# Shaping a minibinder for a Panacea domain protein

A tryptophan on one of the target's helices offers a binder a broad, greasy ring to lean on. The target is an antitoxin SocA-like Panacea domain-containing protein from Spirochaetota, and the binder is an 89-residue minibinder. Nothing here is measured: structures and effects on binding all come from computer predictions.

Target sequence: MYSALTIANKIIELSQNEGRVITHLKLQKILYFSQGWYLALTGNPLFSDEIVAFKYGPVIKSIYEIFRIFGSKNITKIAESTEQVENKDNEFINKIWNLYKNHDAISLSNISHIKNGPWDVTNINDIITTDIIQNYFTGKLNAN

Starting binder: LTKEEDKKLLDALREIISSDILRFPGDEEIREKFEKIDKRYKDGEITLEESVEELQDLVAENNEVMKEEHERKEKEIMKEYDREIGGED

Backbone model:
Amino acid sequence: MYSALTIANKIIELSQNEGRVITHLKLQKILYFSQGWYLALTGNPLFSDEIVAFKYGPVIKSIYEIFRIFGSKNITKIAESTEQVENKDNEFINKIWNLYKNHDAISLSNISHIKNGPWDVTNINDIITTDIIQNYFTGKLNAN
Amino acid sequence: LTKEEDKKLLDALREIISSDILRFPGDEEIREKFEKIDKRYKDGEITLEESVEELQDLVAENNEVMKEEHERKEKEIMKEYDREIGGED
């Protein structure tokens, strides 16, 4: 189980390696979806940081504090981290990036607002629990 | 990921993207393109992977059409978060 910053830095590096840009809000949403799919696939969280229900969707406060300096502009620098990511988890992060990279932040925010989804059922300013996230994404993974 | 897990993820993502496209505001052209992609997939003319890619391309097309509105909305959202989390006094 990593810090959210470690995963955020990997996502930013993937965008830079492809000559793409990523905003803070898009990063937040890709982190949320990464956690959800990882919980569904493995039963364990990818990162330990809490996800909070804010007015415009799920937000990881620890990540917000680090990247808020960019506002709505493209992120141009990663933050310092020394944590190593296992190869299989790098493969997972790469898969998630490729699935979401063409969506902009607003599209991803709208997807996170789905009726009866984890954000929708959580009161504003409350933690979106890992159990709620895992249950939702597991249901989606197993639907036919 | 195993092959089975990858397929399940793609299936789930296809359904999520499809639902999102159907909620796009009032663009009949985008909806018609979606319906053609969906039909080709259901008729077996394209694979699951191909259908997800085509739906992602359709989302990107809508995002380009909505670029100015989405940039404005994103700016407003980040300003709101600065008030909620940052606080100026």

The tryptophan is target W37, which meets the binder's helix 1. The binder's helix 3 runs past target D104 toward Y56 and Y64. Each step makes substitutions in the best design so far, initially the starting binder, and is compared with it.

## Step 1: E84Q

Binder E84, in helix 3, grazes target F54 and K55. Is E84Q a gain, a loss or neutral for binding?

Prediction: Neutral, so it is not kept. Q84 has no lasting contact, suggesting that this peripheral charge contributes little.

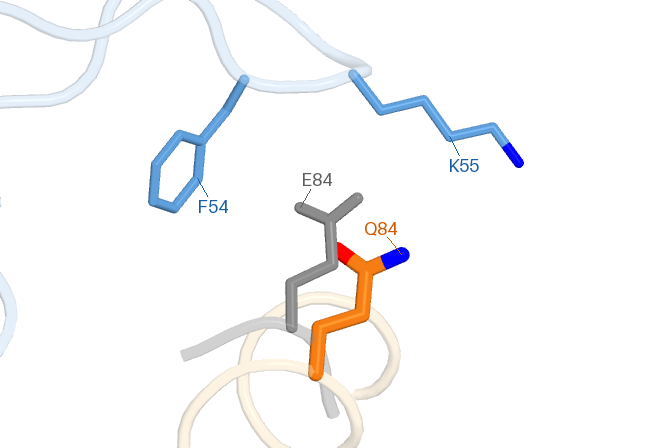
E84Q beside target F54 and K55, with the old side chain gray, the new one orange and target residues blue. In every panel, a dashed line is a polar contact in that particular model; only those that persist from model to model count as bonds in the text.

## Step 2: Q56P

Binder Q56, in helix 3, hydrogen-bonds to the backbone of target L99. What happens to affinity with Q56P?

Prediction: Affinity falls, and Q56 stays. A backbone hydrogen bond to target N102 replaces the old link. Proline lacks an amide hydrogen and probably strains the helix.

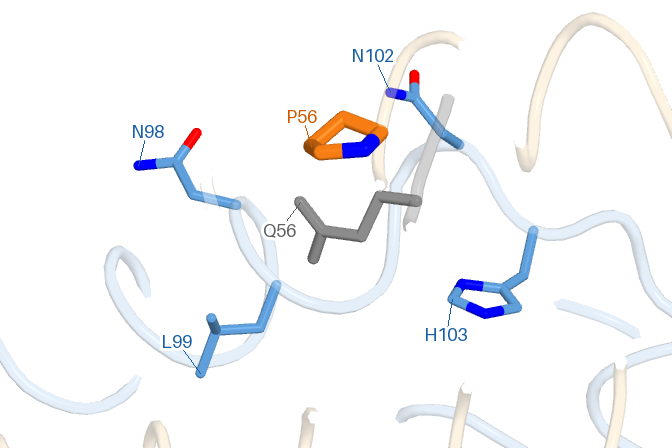
Q56P with target N98, L99, N102 and H103.

## Step 3: G86S

Binder G86, at the end of helix 3, brushes target R68. Does G86S strengthen, weaken or preserve binding?

Prediction: It preserves binding and is set aside. Serine hydrogen-bonds to R68, but a bond at the rim may be worth little more than the bonds to water it replaces.

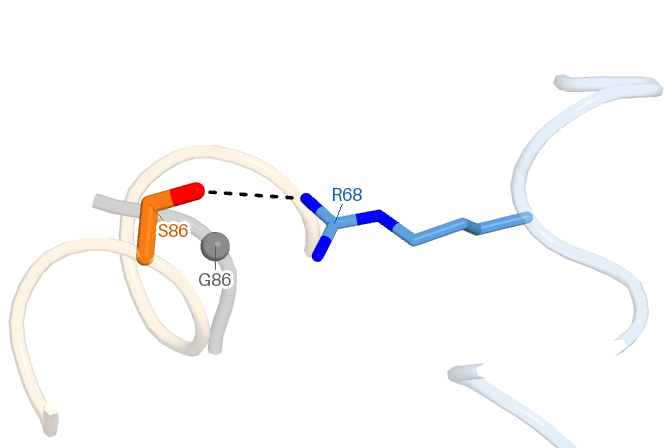
G86S with target R68.

## Step 4: A60T

Binder A60, in helix 3, lies just within reach of target N102. How does A60T alter recognition of the target?

Prediction: Recognition is unchanged, and A60 remains. Threonine also only skims N102, so its extra bulk apparently finds nothing to grip.

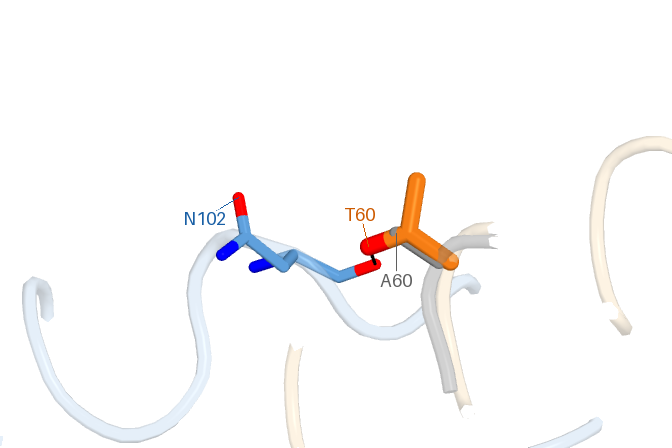
A60T with target N102.

## Step 5: D57N

Binder D57, one turn earlier, makes glancing contact with target N102. Would D57N count as gain, loss or neutral?

Prediction: Neutral, so it is dropped. Asparagine keeps the same faint contact, and the charge seems dispensable.

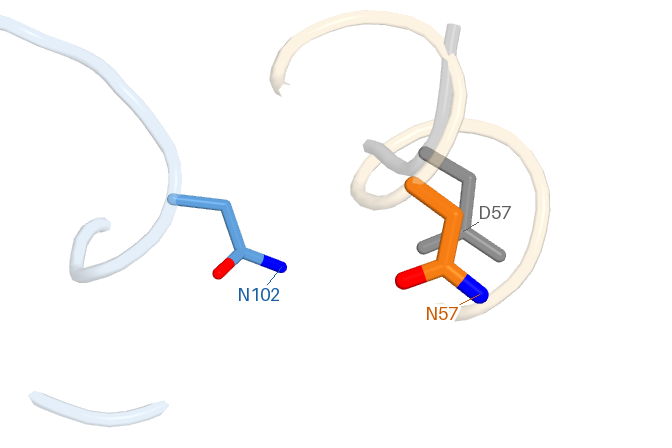
D57N with target N102.

## Step 6: L9Y

Binder L9, in helix 1, rests against target W37 and L99. What does L9Y do to affinity?

Prediction: Affinity falls, and leucine stays. Tyrosine reaches W37 but not L99, and binder I17 loses target H103. The larger, rigid ring probably displaces the helix from this nonpolar patch.

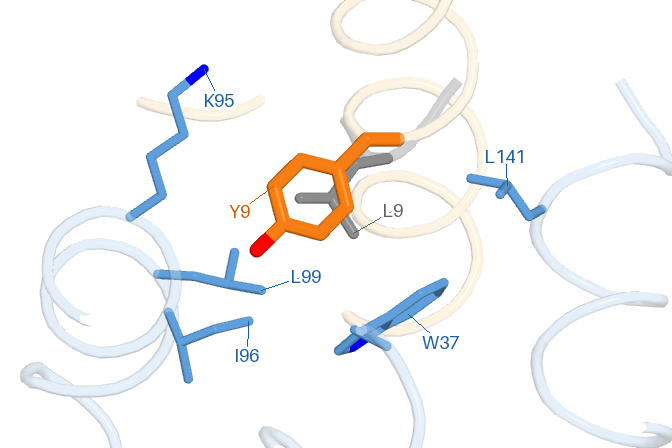
L9Y with target W37, K95, I96, L99 and L141.

## Step 7: Y81S

Binder Y81, in helix 3, nestles among target F54, Y56, V59 and Y64. Is Y81S likely to strengthen, weaken or preserve binding?

Prediction: It preserves binding, though it is not adopted. Serine retains only F54 and Y64. New links from binder D20 to target S107 and binder E80 to target K55 may compensate, but the contacts do not fully explain this tolerance.

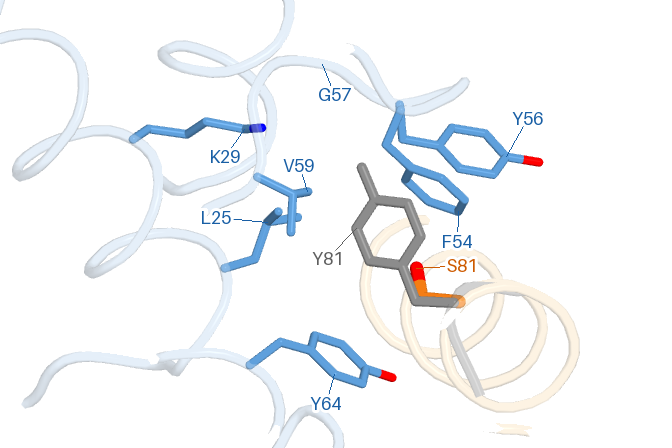
Y81S with target residues including F54, Y56, V59 and Y64.

## Step 8: L9R + L13F + Y81K + G86K

In helix 1, binder L9 touches target W37 and L99, and L13 touches L99 and Y100. In helix 3, Y81 fills the patch around target F54 and Y64, while G86 brushes R68. How does L9R + L13F + Y81K + G86K affect recognition?

Prediction: Recognition worsens sharply, and the set is discarded. No reliable bound arrangement emerges. Putting positive charges against nonpolar patches and near R68 is a plausible cause, but no substitution can be singled out.

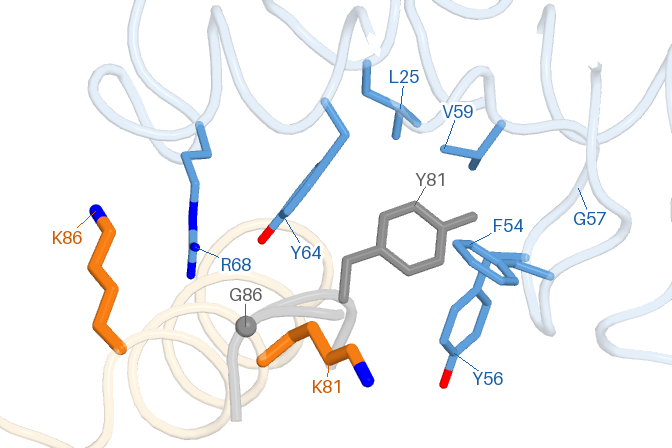
Y81K and G86K laid onto the earlier design's pose, with target residues including F54, Y56, Y64 and R68.

## Step 9: D57E

Binder D57 only skims target N102. Is the longer acid of D57E a gain, a loss or neutral?

Prediction: Neutral, and it is not retained. Glutamate finds no stable partner. As with asparagine, the position appears too peripheral to matter.

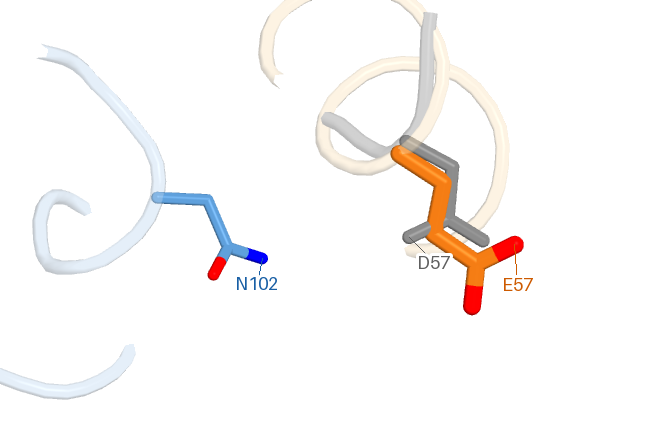
D57E with target N102.

## Step 10: H70K

Binder H70, in helix 3, hydrogen-bonds to target D104 and lies against D104 and I106. What happens to affinity with H70K?

Prediction: Affinity falls steeply, so histidine stays. Lysine touches both residues and forms a salt bridge with D104, while binder N63 loses its hydrogen bond to target S107. Histidine's compact ring may supply a fit that a flexible, charged chain cannot.

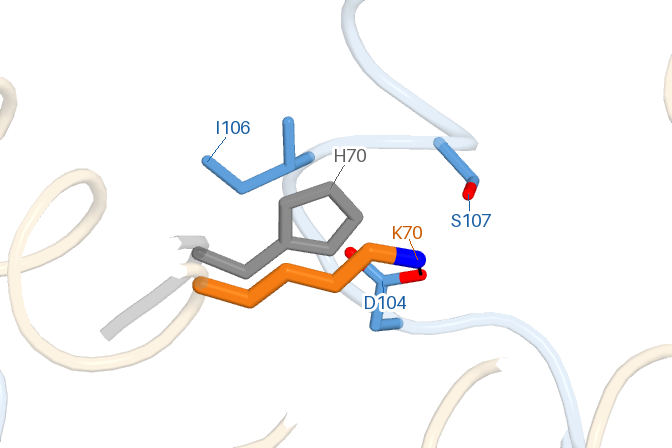
H70K with target D104, I106 and S107.

## Step 11: R14Q

Binder R14, in helix 1, has no persistent contact with the target. Should R14Q strengthen, weaken or preserve binding?

Prediction: It strengthens binding and is carried forward. Q14 has no steady partner either, but binder K8, L9 and I16 gain contacts with target N142, K95 and I111, respectively. The effect looks indirect: removing a charge may help the helix settle.

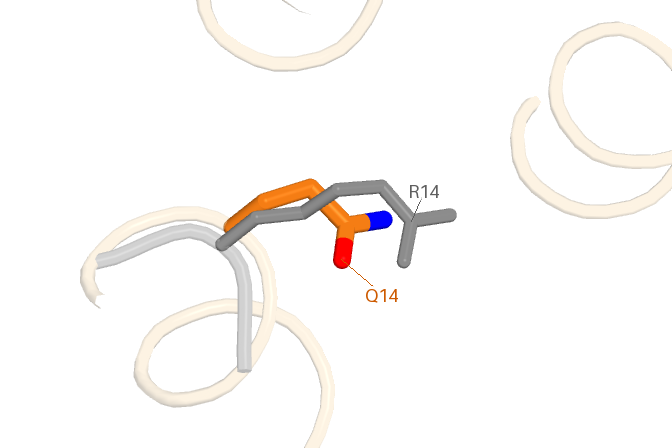
R14Q, with no target residue close enough to be drawn.

## Step 12: A12E + H70Y + I77M + E84I

Binder A12 sits against target W37, and H70 engages D104 and I106. Further along helix 3, I77 touches target L25 and Y56, and E84 touches F54. How does A12E + H70Y + I77M + E84I change recognition?

Prediction: Recognition becomes much worse, and all four are dropped. The complex cannot be modelled with confidence. An acid against W37 and the loss of histidine are both suspects, though their effects cannot be separated.

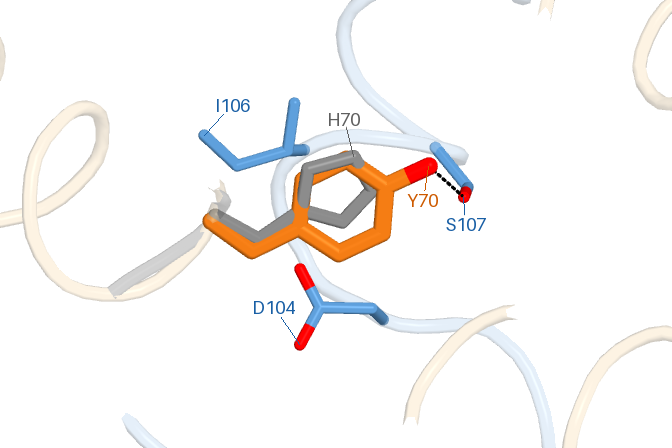
H70Y with target D104, I106 and S107.

## Step 13: L1M + D6E + A12L + D57A

Binder L1, in the opening loop, touches target L41, and D6, in helix 1, forms a salt bridge with target K95. A12 meets target W37, and D57 grazes N102. Is L1M + D6E + A12L + D57A a gain, a loss or neutral?

Prediction: A large loss, so nothing is kept. M1 adds K95, E6 keeps the bridge, L12 adds target K140 and L141, and A57 loses contact. Meanwhile, binder K8, L9 and L13 lose target N142, K95 and Y100, respectively. Larger side chains may pry helix 1 out of place.

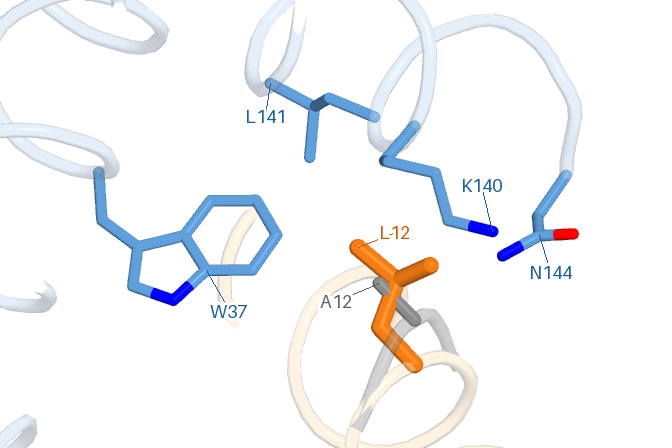
A12L with target W37, K140, L141 and N144.

## Step 14: D6E

Binder D6 pairs with target K95. What happens to affinity with D6E alone?

Prediction: Affinity falls, and aspartate stays. Glutamate keeps the salt bridge and also leans on K95, but binder F24 loses target N110. The extra methylene may shift the helix, and could account for part of the previous step's loss.

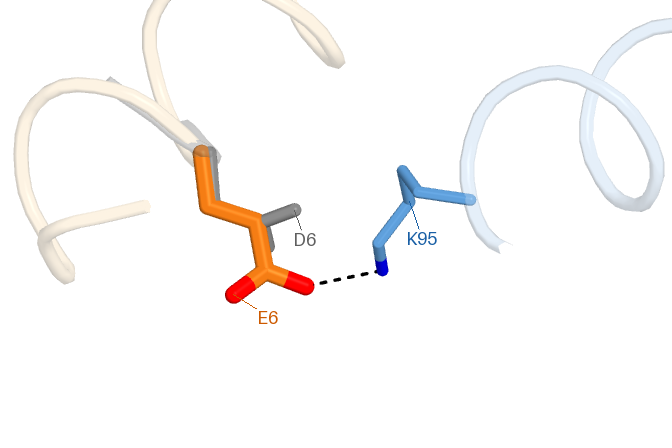
D6E with target K95.

## Step 15: L13M

Binder L13 lies against target L99 and Y100. What is the best estimate for L13M: stronger, weaker or preserved binding?

Prediction: Stronger, and L13M joins R14Q. Methionine keeps both partners, and binder V59 gains target N102. An unbranched, flexible chain probably moulds better to this nonpolar surface.

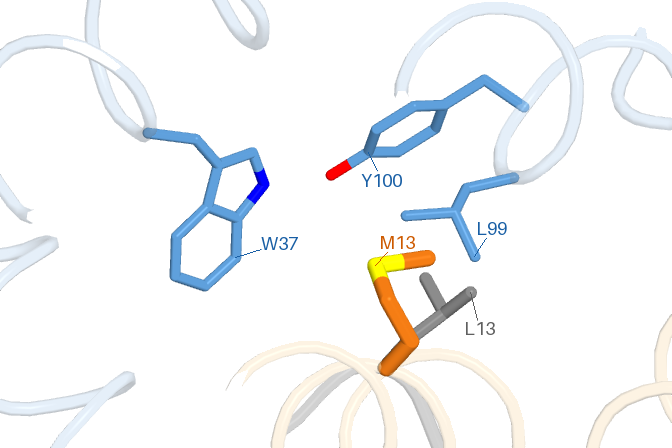
L13M with target W37, L99 and Y100.

## Step 16: D6E + D11N + S51V + V59A

In helix 1, binder D6 pairs with target K95 and D11 brushes N144. In helix 3, S51 has no regular partner, and V59 rests on target N102 and H103. How does D6E + D11N + S51V + V59A alter recognition?

Prediction: Recognition worsens, and the set is dropped. E6 keeps its bridge, N11 hydrogen-bonds to the backbone of target A143, V51 stays unengaged, and A59 hardly reaches its partners. D6E, already unfavorable alone, may be responsible, as may the thinner packing at binder position 59.

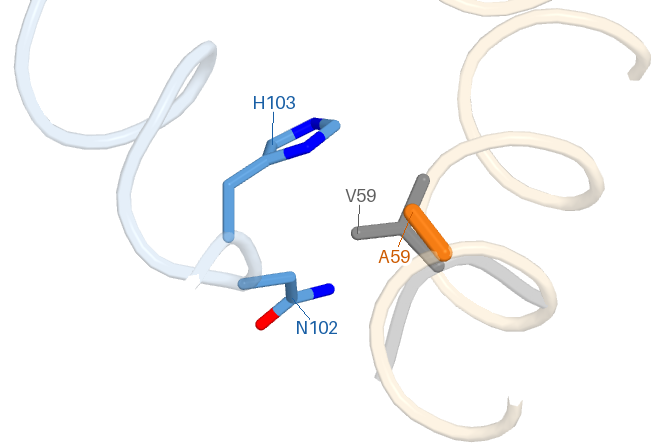
V59A with target N102 and H103.

## Step 17: L1M + E15Y + S18L + E80K

Binder L1 touches target L41. In helix 1, E15 forms a salt bridge with target K140, and S18 has no lasting contact. E80, in helix 3, leans on target Y56. Is L1M + E15Y + S18L + E80K a gain, a loss or neutral?

Prediction: A gain, and all four are carried forward. M1 loses L41, Y15 gives up the bridge and grazes target N144, L18 brushes target H103, and K80 keeps Y56.

Binder L9, L10 and M13 gain target L41, K95 and W37, respectively, while binder E5 and K8 lose contacts. Helix 1 seems to slide into a better seat, though no single substitution can take the credit.

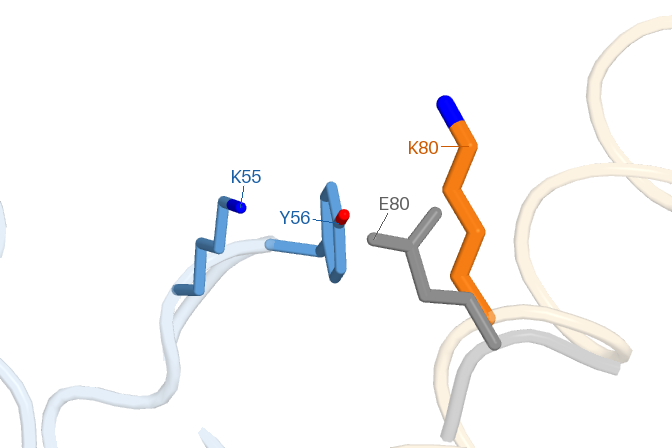
E80K with target K55 and Y56.

## Step 18: G86I

Binder G86 lightly touches target Y64 and R68. What does G86I do to affinity?

Prediction: Affinity holds steady, and glycine remains. Isoleucine rests against R68 and binder D82 gains a backbone hydrogen bond to Y64, but binder I77 loses target Y56. As with serine, added contact at this edge seems to bring little.

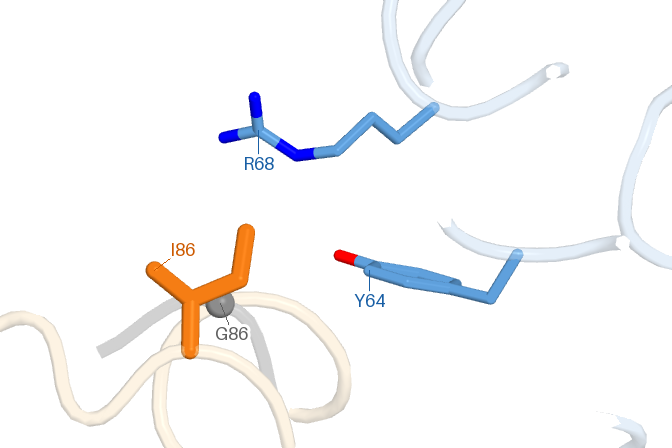
G86I with target Y64 and R68.

## Which design comes out best?

The step 17 design, carrying L1M + L13M + R14Q + E15Y + S18L + E80K, is predicted to bind far better than the starting binder, with a confidently modelled interface.

Final binder: MTKEEDKKLLDAMQYIILSDILRFPGDEEIREKFEKIDKRYKDGEITLEESVEELQDLVAENNEVMKEEHERKEKEIMKKYDREIGGED

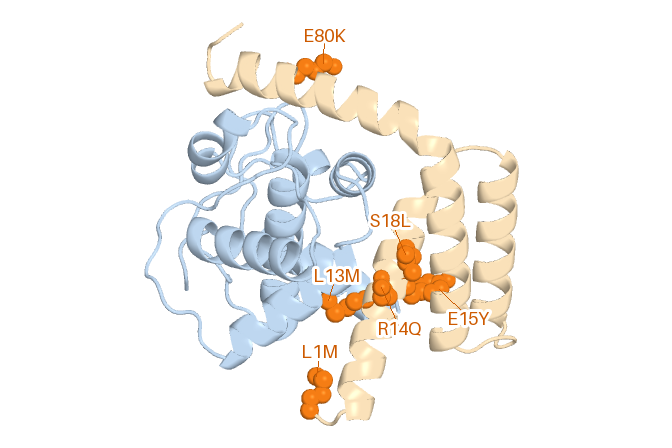
The final complex, with the target pale blue, the binder pale orange and side chains that differ from the start as orange spheres.

## What does this target want from a binder?

Along helix 1, the predictions favor well-fitted nonpolar side chains. In the final model, binder L9, M13, I16 and I17 cover target L41, W37, L99 and Y100, while I21 and F24 meet target I111. Methionine is preferred to leucine at binder position 13, and glutamine, now touching target L99, to arginine at 14. Short acids flank this patch: binder D6 pairs with target K95, and D20 with target K140.

Along helix 3, the predictions favor histidine at binder position 70, against target D104 and I106. Binder E74 hydrogen-bonds to target T23, M78 rests on target H24 and L25, and I77, Y81 and I85 cover the patch formed by target F54, Y56, V59 and Y64. Position 81 nevertheless tolerates serine, and the single substitutions at binder positions 57, 60, 84 and 86 make little predicted difference.

The predictions argue against glutamate at binder position 6, tyrosine at 9, proline at 56 and lysine at 70. They also favor overall fit over any one added contact, since even a new salt bridge can accompany a large predicted loss.